The target is an OB domain-containing protein from the TACK group.

Target sequence: MALQVRVSELKRGVKHVVVEGVVRDMGPVKEFQLPEPLEPARYATATLADDSGEIKLTLWNYDMEGVEAGKRIRVEDGYVTSFKGRLQLNVGFTGRVVLLGAT

Starting nanobody sequence, numbered sequentially like the target: QVQLVESGGGLVQPGGSLRLSCAASGRDVFLEMFFSMAWFRQAPGQGLEAVATIYKGGGSIYYADSVKGRFTISRDNSKNTLYLQMNSLRAEDTAVYYCAALDAGYNPRLYWGQGTLVTVSS

All structures and binding outcomes here are computed predictions, with no measurements behind them.

## Trial 1: F34T

Problem. The starting nanobody has no reliable pose, so the contacts of its CDR1 residue Phe34 are unknown. What does F34T do?

Solution. Computed binding goes down, and Phe34 stays. The variant cannot be placed reliably either, so no contacts explain the result.

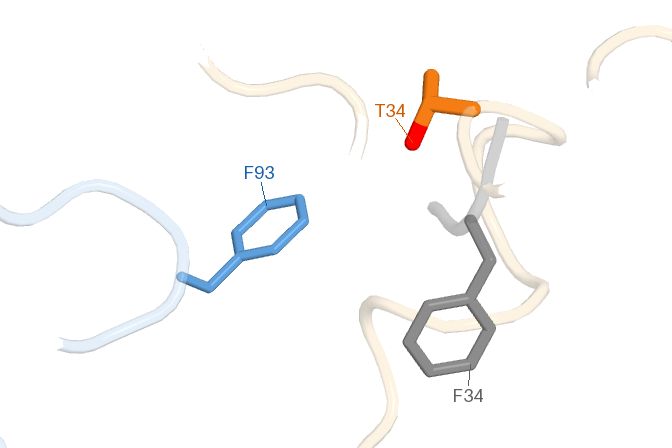
F34T is overlaid near target Phe93, with the old side chain gray, the new one orange and target residues blue. The close-ups each come from a single predicted structure, whose polar contacts are dashed; the text counts only contacts that most of the models share.

## Trial 2: M33E

Problem. Binder Met33, also in CDR1, has no known partner. How does M33E fare?

Solution. The substitution is computed to be unfavorable and is dropped. With the pose still uncertain, the cause is unclear.

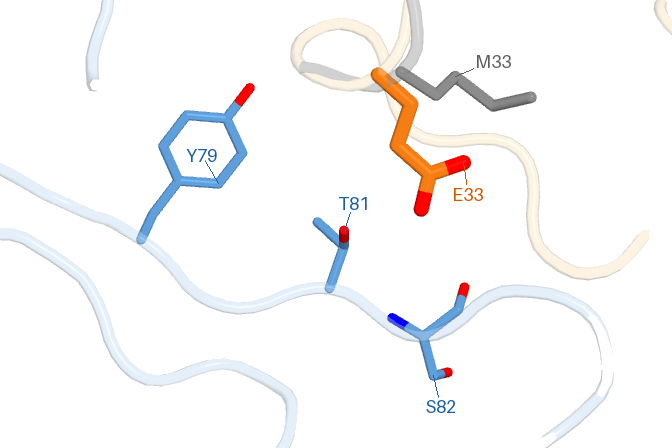
M33E is overlaid near target Tyr79, Thr81 and Ser82.

## Trial 3: L102D

Problem. L102D puts a charge in place of binder Leu102 in CDR3, whose contacts are likewise unknown. What follows?

Solution. Computed binding goes down, so the start remains the best design so far. No dependable pose emerges, though the position may need a hydrophobic side chain.

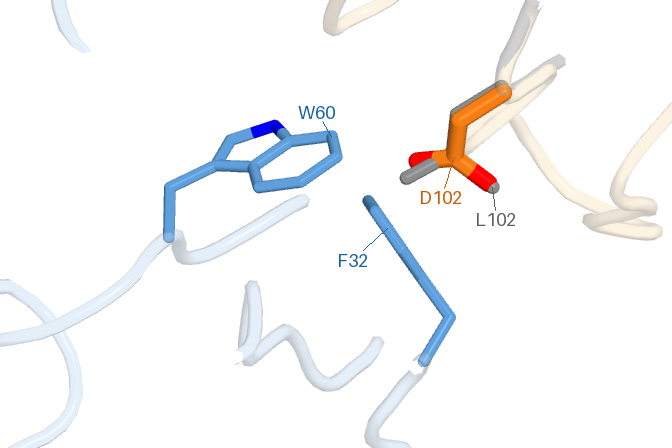
L102D is overlaid near target Phe32 and Trp60.

## Trial 4: F35Y

Problem. Binder Phe35 in CDR1 has no assignable contacts. What happens when F35Y adds a hydroxyl?

Solution. Computed binding goes up, and F35Y is carried forward. In a now well-defined pose, Tyr35 rests against target Ala41, Trp60 and Asn61. It also hydrogen-bonds to Asn61, which probably helps anchor the loop.

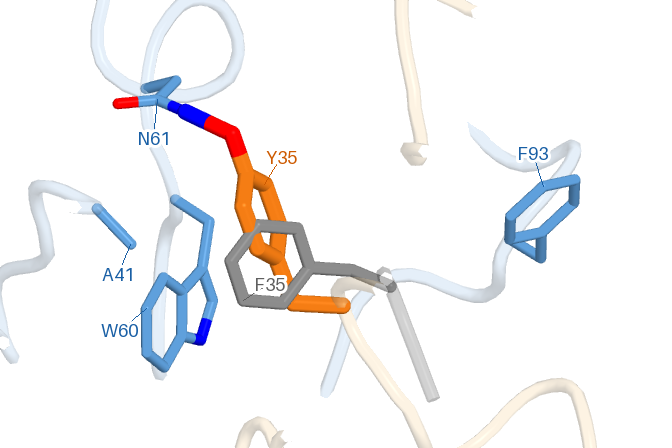
F35Y is shown with target Ala41, Trp60, Asn61 and Phe93.

## Trial 5: R27E

Problem. Binder Arg27 in CDR1 lies near another positive charge, target Arg12. What does R27E change?

Solution. Computed binding stays about level, and Arg27 is retained. Glu27 forms a salt bridge with Arg12, while binder Thr53 leaves target Leu38. The two effects may cancel.

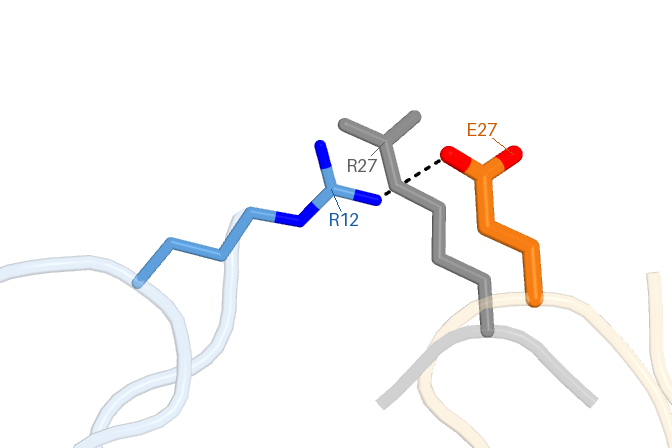
R27E is shown beside target Arg12.

## Trial 6: F34R

Problem. Binder Phe34 only grazes target Phe93. How does F34R fare?

Solution. It is computed to be strongly unfavorable and is discarded. The pose becomes uncertain. Since threonine also does poorly here, the aromatic ring may support the shape of CDR1.

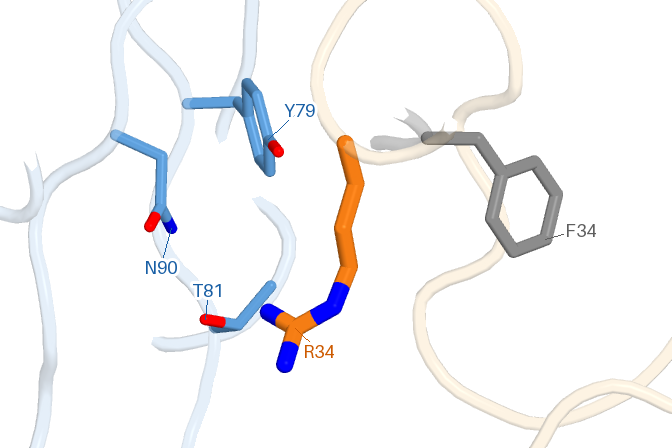
F34R is overlaid near target Tyr79, Thr81 and Asn90.

## Trial 7: K56L

Problem. In CDR2, binder Lys56 forms a salt bridge with target Asp63 and lies against Val91, Gly92 and Phe93. What does K56L do?

Solution. Computed binding goes down sharply, so Lys56 stays. No reliable pose remains, plausibly because leucine cannot pair with the aspartate's charge.

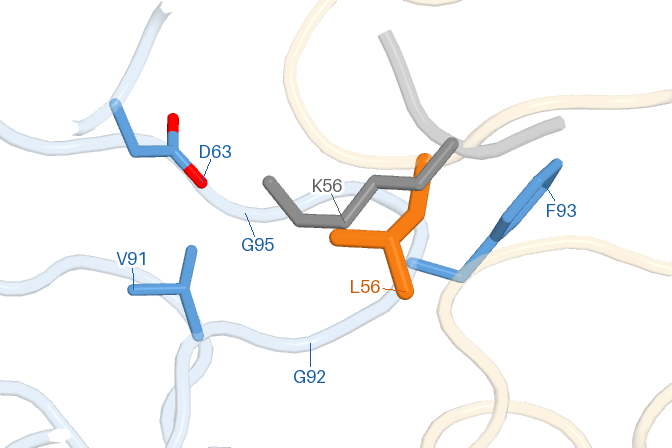
K56L is shown with target Asp63, Val91, Gly92 and Phe93.

## Trial 8: E32L

Problem. Binder Glu32 in CDR1 leans on target Phe93. What comes of making it hydrophobic with E32L?

Solution. The change is computed to be highly unfavorable and is not kept. The nanobody loses its defined placement, suggesting that a branched, nonpolar side chain suits this loop position poorly.

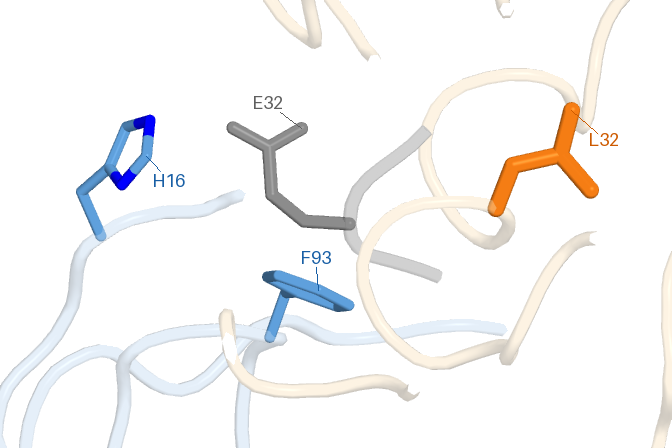
E32L is overlaid near target His16 and Phe93.

## Trial 9: G105T

Problem. Binder Gly105 in CDR3 lightly brushes target Thr58, Trp60, Gln88 and Asn90. What is the effect of G105T?

Solution. Computed binding goes up, and G105T joins the best design so far. Thr105 packs against target Asn90, and binder Tyr106 gains a backbone hydrogen bond to target Thr58. These gains apparently outweigh lost packing by binder Glu32, Tyr35 and Thr53 against target Phe93, Ala41 and Leu38, respectively.

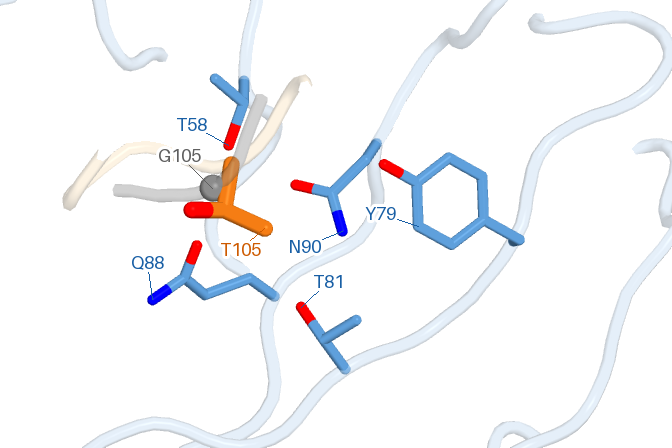
G105T is shown with target Thr58, Thr81, Gln88 and Asn90.

## Trial 10: M33R

Problem. Binder Met33 meets target Tyr79 through packing and a backbone hydrogen bond. How does M33R compare?

Solution. It is computed to be unfavorable, so Met33 remains. Arginine keeps both interactions, and mixed packing changes elsewhere offer no clear explanation. Taken with M33E, this suggests that charge is unwelcome here.

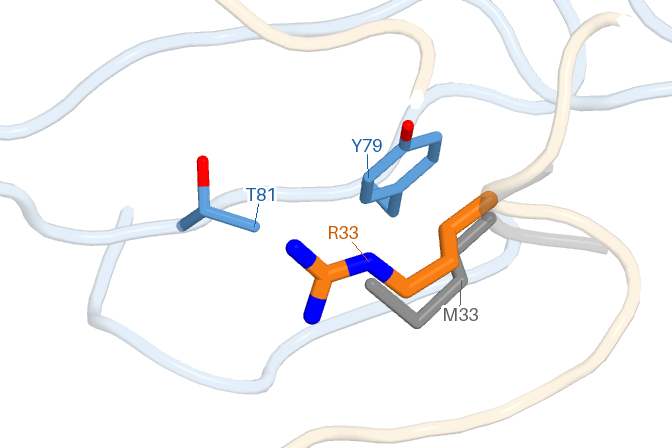
M33R is shown with target Tyr79 and Thr81.

## Trial 11: E32G

Problem. Binder Glu32 now touches target Thr94 and shares a backbone-to-backbone hydrogen bond with Phe93. What happens when E32G removes its side chain?

Solution. Computed binding goes up, and E32G is adopted. Gly32 keeps the hydrogen bond without touching Thr94, and binder Tyr35 regains target Ala41. Glycine may let the backbone fit with less strain.

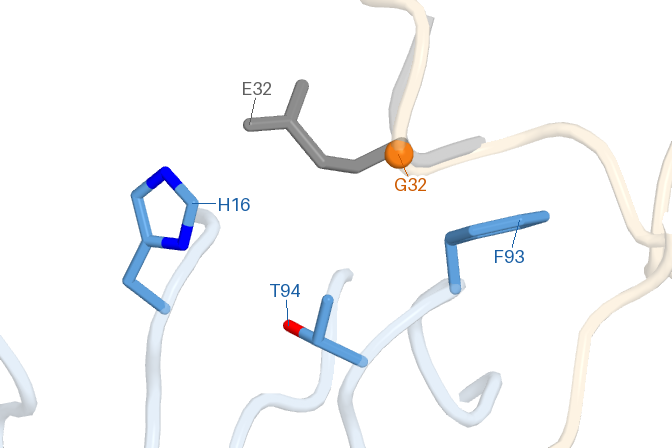
E32G is shown with target His16, Phe93 and Thr94.

## Trial 12: G32F

Problem. Binder Gly32 holds target Phe93 through the backbone alone. What does an aromatic ring, added by G32F, do?

Solution. Computed binding goes down steeply, and glycine stays. The variant has no trustworthy pose, perhaps because the ring obstructs the backbone's close approach.

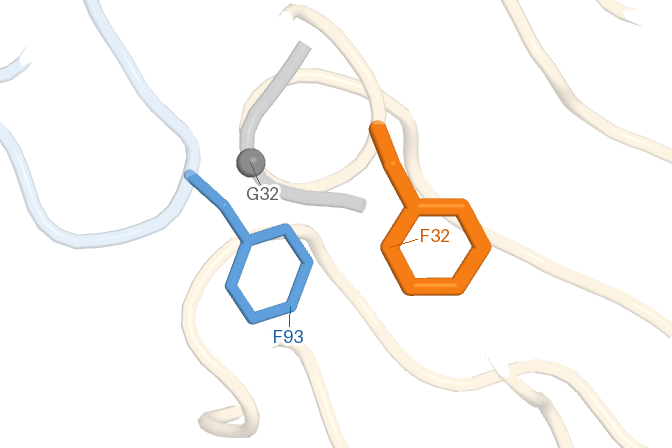
G32F is overlaid near target Phe93.

## Trial 13: G32W

Problem. Starting again from binder Gly32 and its backbone bond to target Phe93, how does G32W fare?

Solution. It is computed to be very unfavorable and is set aside. The pose shifts, Trp32 finds no stable contact, and binder Phe30 leaves target Lys15 and Tyr79. As with leucine and phenylalanine, hydrophobic bulk seems hard to accommodate.

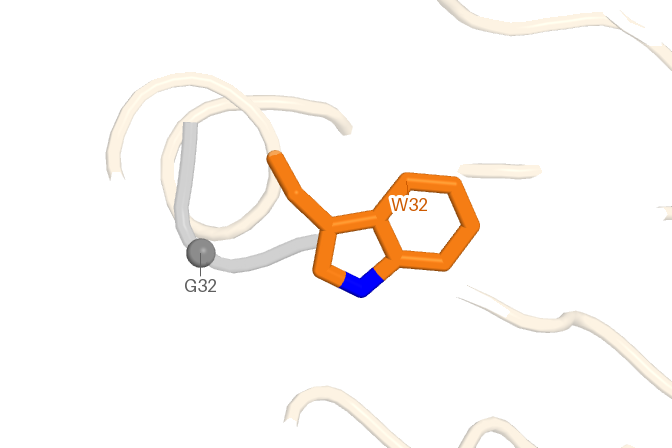
G32W is shown as an overlay of the old and new side chains.

## Trial 14: P108V

Problem. Binder Pro108 in CDR3 nestles among target Phe32, Tyr43 and Trp60. What follows from P108V?

Solution. Computed binding goes down by a large margin, so Pro108 is kept. The complex can no longer be modelled confidently. Proline probably both fits these aromatic rings and holds the loop's shape.

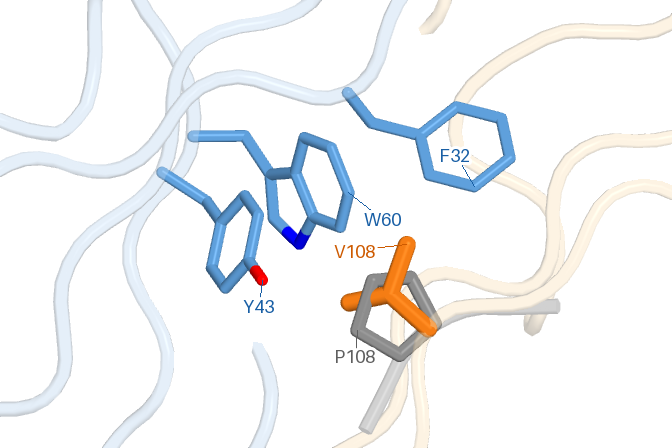
P108V is shown with target Phe32, Tyr43 and Trp60.

## Trial 15: Y106P

Problem. Binder Tyr106 in CDR3 lies against target Lys30, Tyr43, Ala44, Thr45 and Thr58. It hydrogen-bonds to Lys30 and, through its backbone, to Thr58 and Gln88. What does Y106P do?

Solution. The substitution is computed to be strongly unfavorable and is rejected. Pro106 touches Thr58 and Gln88 but makes none of those hydrogen bonds, and binder Thr105 loses its backbone bond to target Trp60. Proline's rigidity and missing amide hydrogen are likely causes.

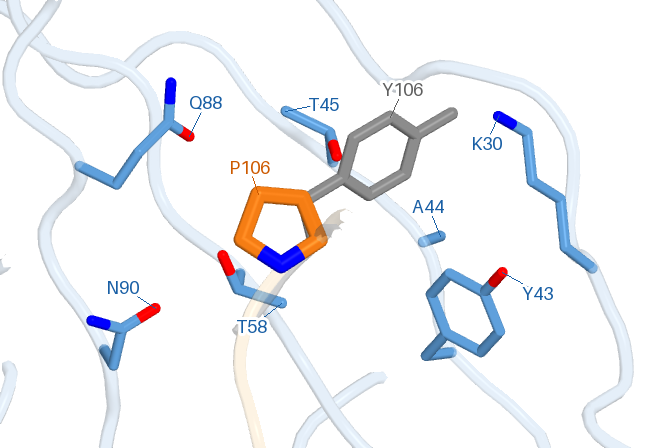
Y106P is shown with target Lys30, Tyr43, Thr58 and Gln88.

## Trial 16: K56V

Problem. Binder Lys56 pairs with target Asp63, contacts Val91 and Phe93, and now hydrogen-bonds to the backbones of Gly92 and Gly95. How does K56V compare?

Solution. Computed binding goes down, leaving lysine in place. Val56 touches target Gly92 and Phe93, but the salt bridge and the lysine's hydrogen bonds vanish. As with leucine, a nonpolar side chain seems unable to replace the charged amine.

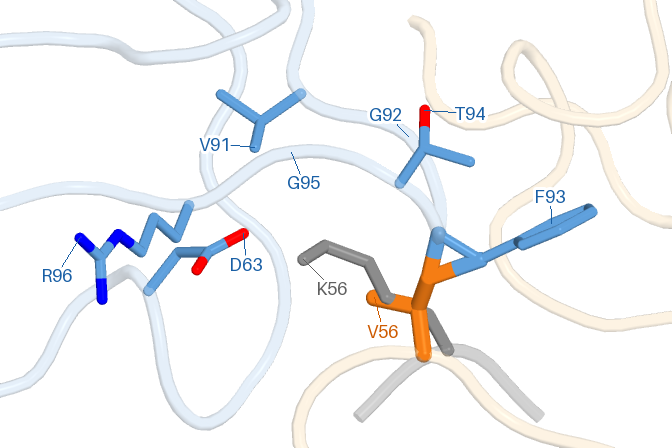
K56V is shown with target Asp63, Gly92, Phe93 and Gly95.

## Trial 17: D103Y

Problem. Binder Asp103 in CDR3 makes only glancing contact with target Trp60. What is the effect of D103Y?

Solution. Computed binding goes down sharply, and Asp103 stays. Tyr103 scarcely reaches target Thr81, while binder Thr105 and Tyr106 lose hydrogen bonds to target Trp60 and Lys30, respectively. The aspartate may help organize the loop.

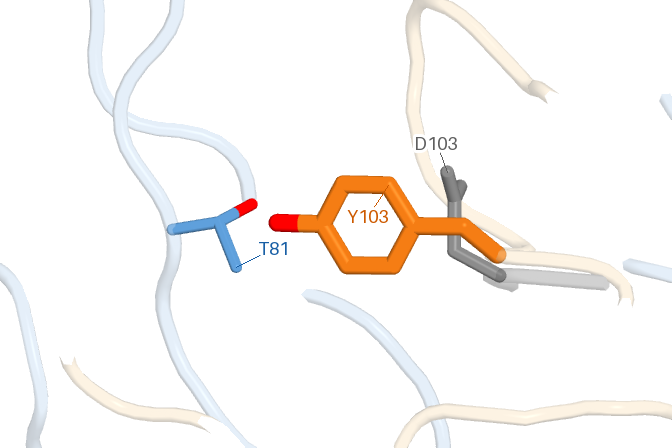
D103Y is shown beside target Thr81.

## Trial 18: Y106A

Problem. Binder Tyr106 still contacts target Lys30, Tyr43, Ala44, Thr45, Thr58 and Gln88. What happens when Y106A trims its side chain to a methyl group?

Solution. The change is computed to be favorable and is kept. Ala106 retains only the packing and backbone hydrogen bond with Thr58. Binder Thr53 replaces binder Phe40 against target Leu38, and binder Thr105 leaves target Thr81. The contrast with proline suggests that the backbone matters more than the ring, though the contacts do not clearly explain the gain.

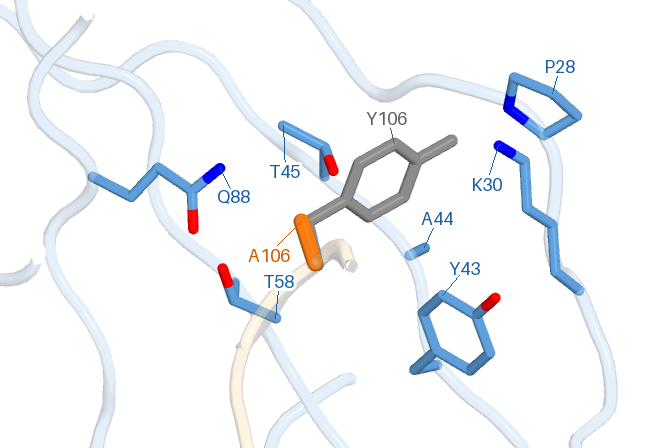
Y106A is shown with target Lys30, Tyr43, Thr58 and Gln88.

## The best design

The best design overall carries E32G, F35Y, G105T and Y106A. Its computed binding is far above the start's, and its interface is confidently predicted.

Final sequence: QVQLVESGGGLVQPGGSLRLSCAASGRDVFLGMFYSMAWFRQAPGQGLEAVATIYKGGGSIYYADSVKGRFTISRDNSKNTLYLQMNSLRAEDTAVYYCAALDATANPRLYWGQGTLVTVSS

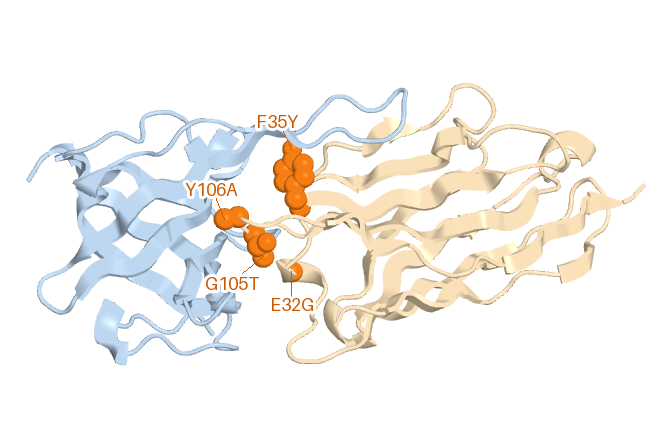
The final complex shows the target in pale blue and the binder in pale orange, with side chains that differ from the start as orange spheres.

## What this target wants

In the binder's CDR1, the predictions favor glycine at 32 for backbone pairing with target Phe93, uncharged methionine at 33, phenylalanine at 34, and tyrosine at 35 to hydrogen-bond with target Asn61. In CDR2, they favor lysine at 56, facing target Asp63.

In CDR3, they favor hydrophobic Leu102 and Pro108 against target Phe32 and Trp60, aspartate at 103, threonine at 105 against target Asn90, and a small alanine at 106 that preserves the backbone bond to target Thr58.

They disfavor hydrophobic bulk at binder position 32, charge at 33, 34 or 102, nonpolar replacements at 56, tyrosine at 103, proline at 106 and valine at 108.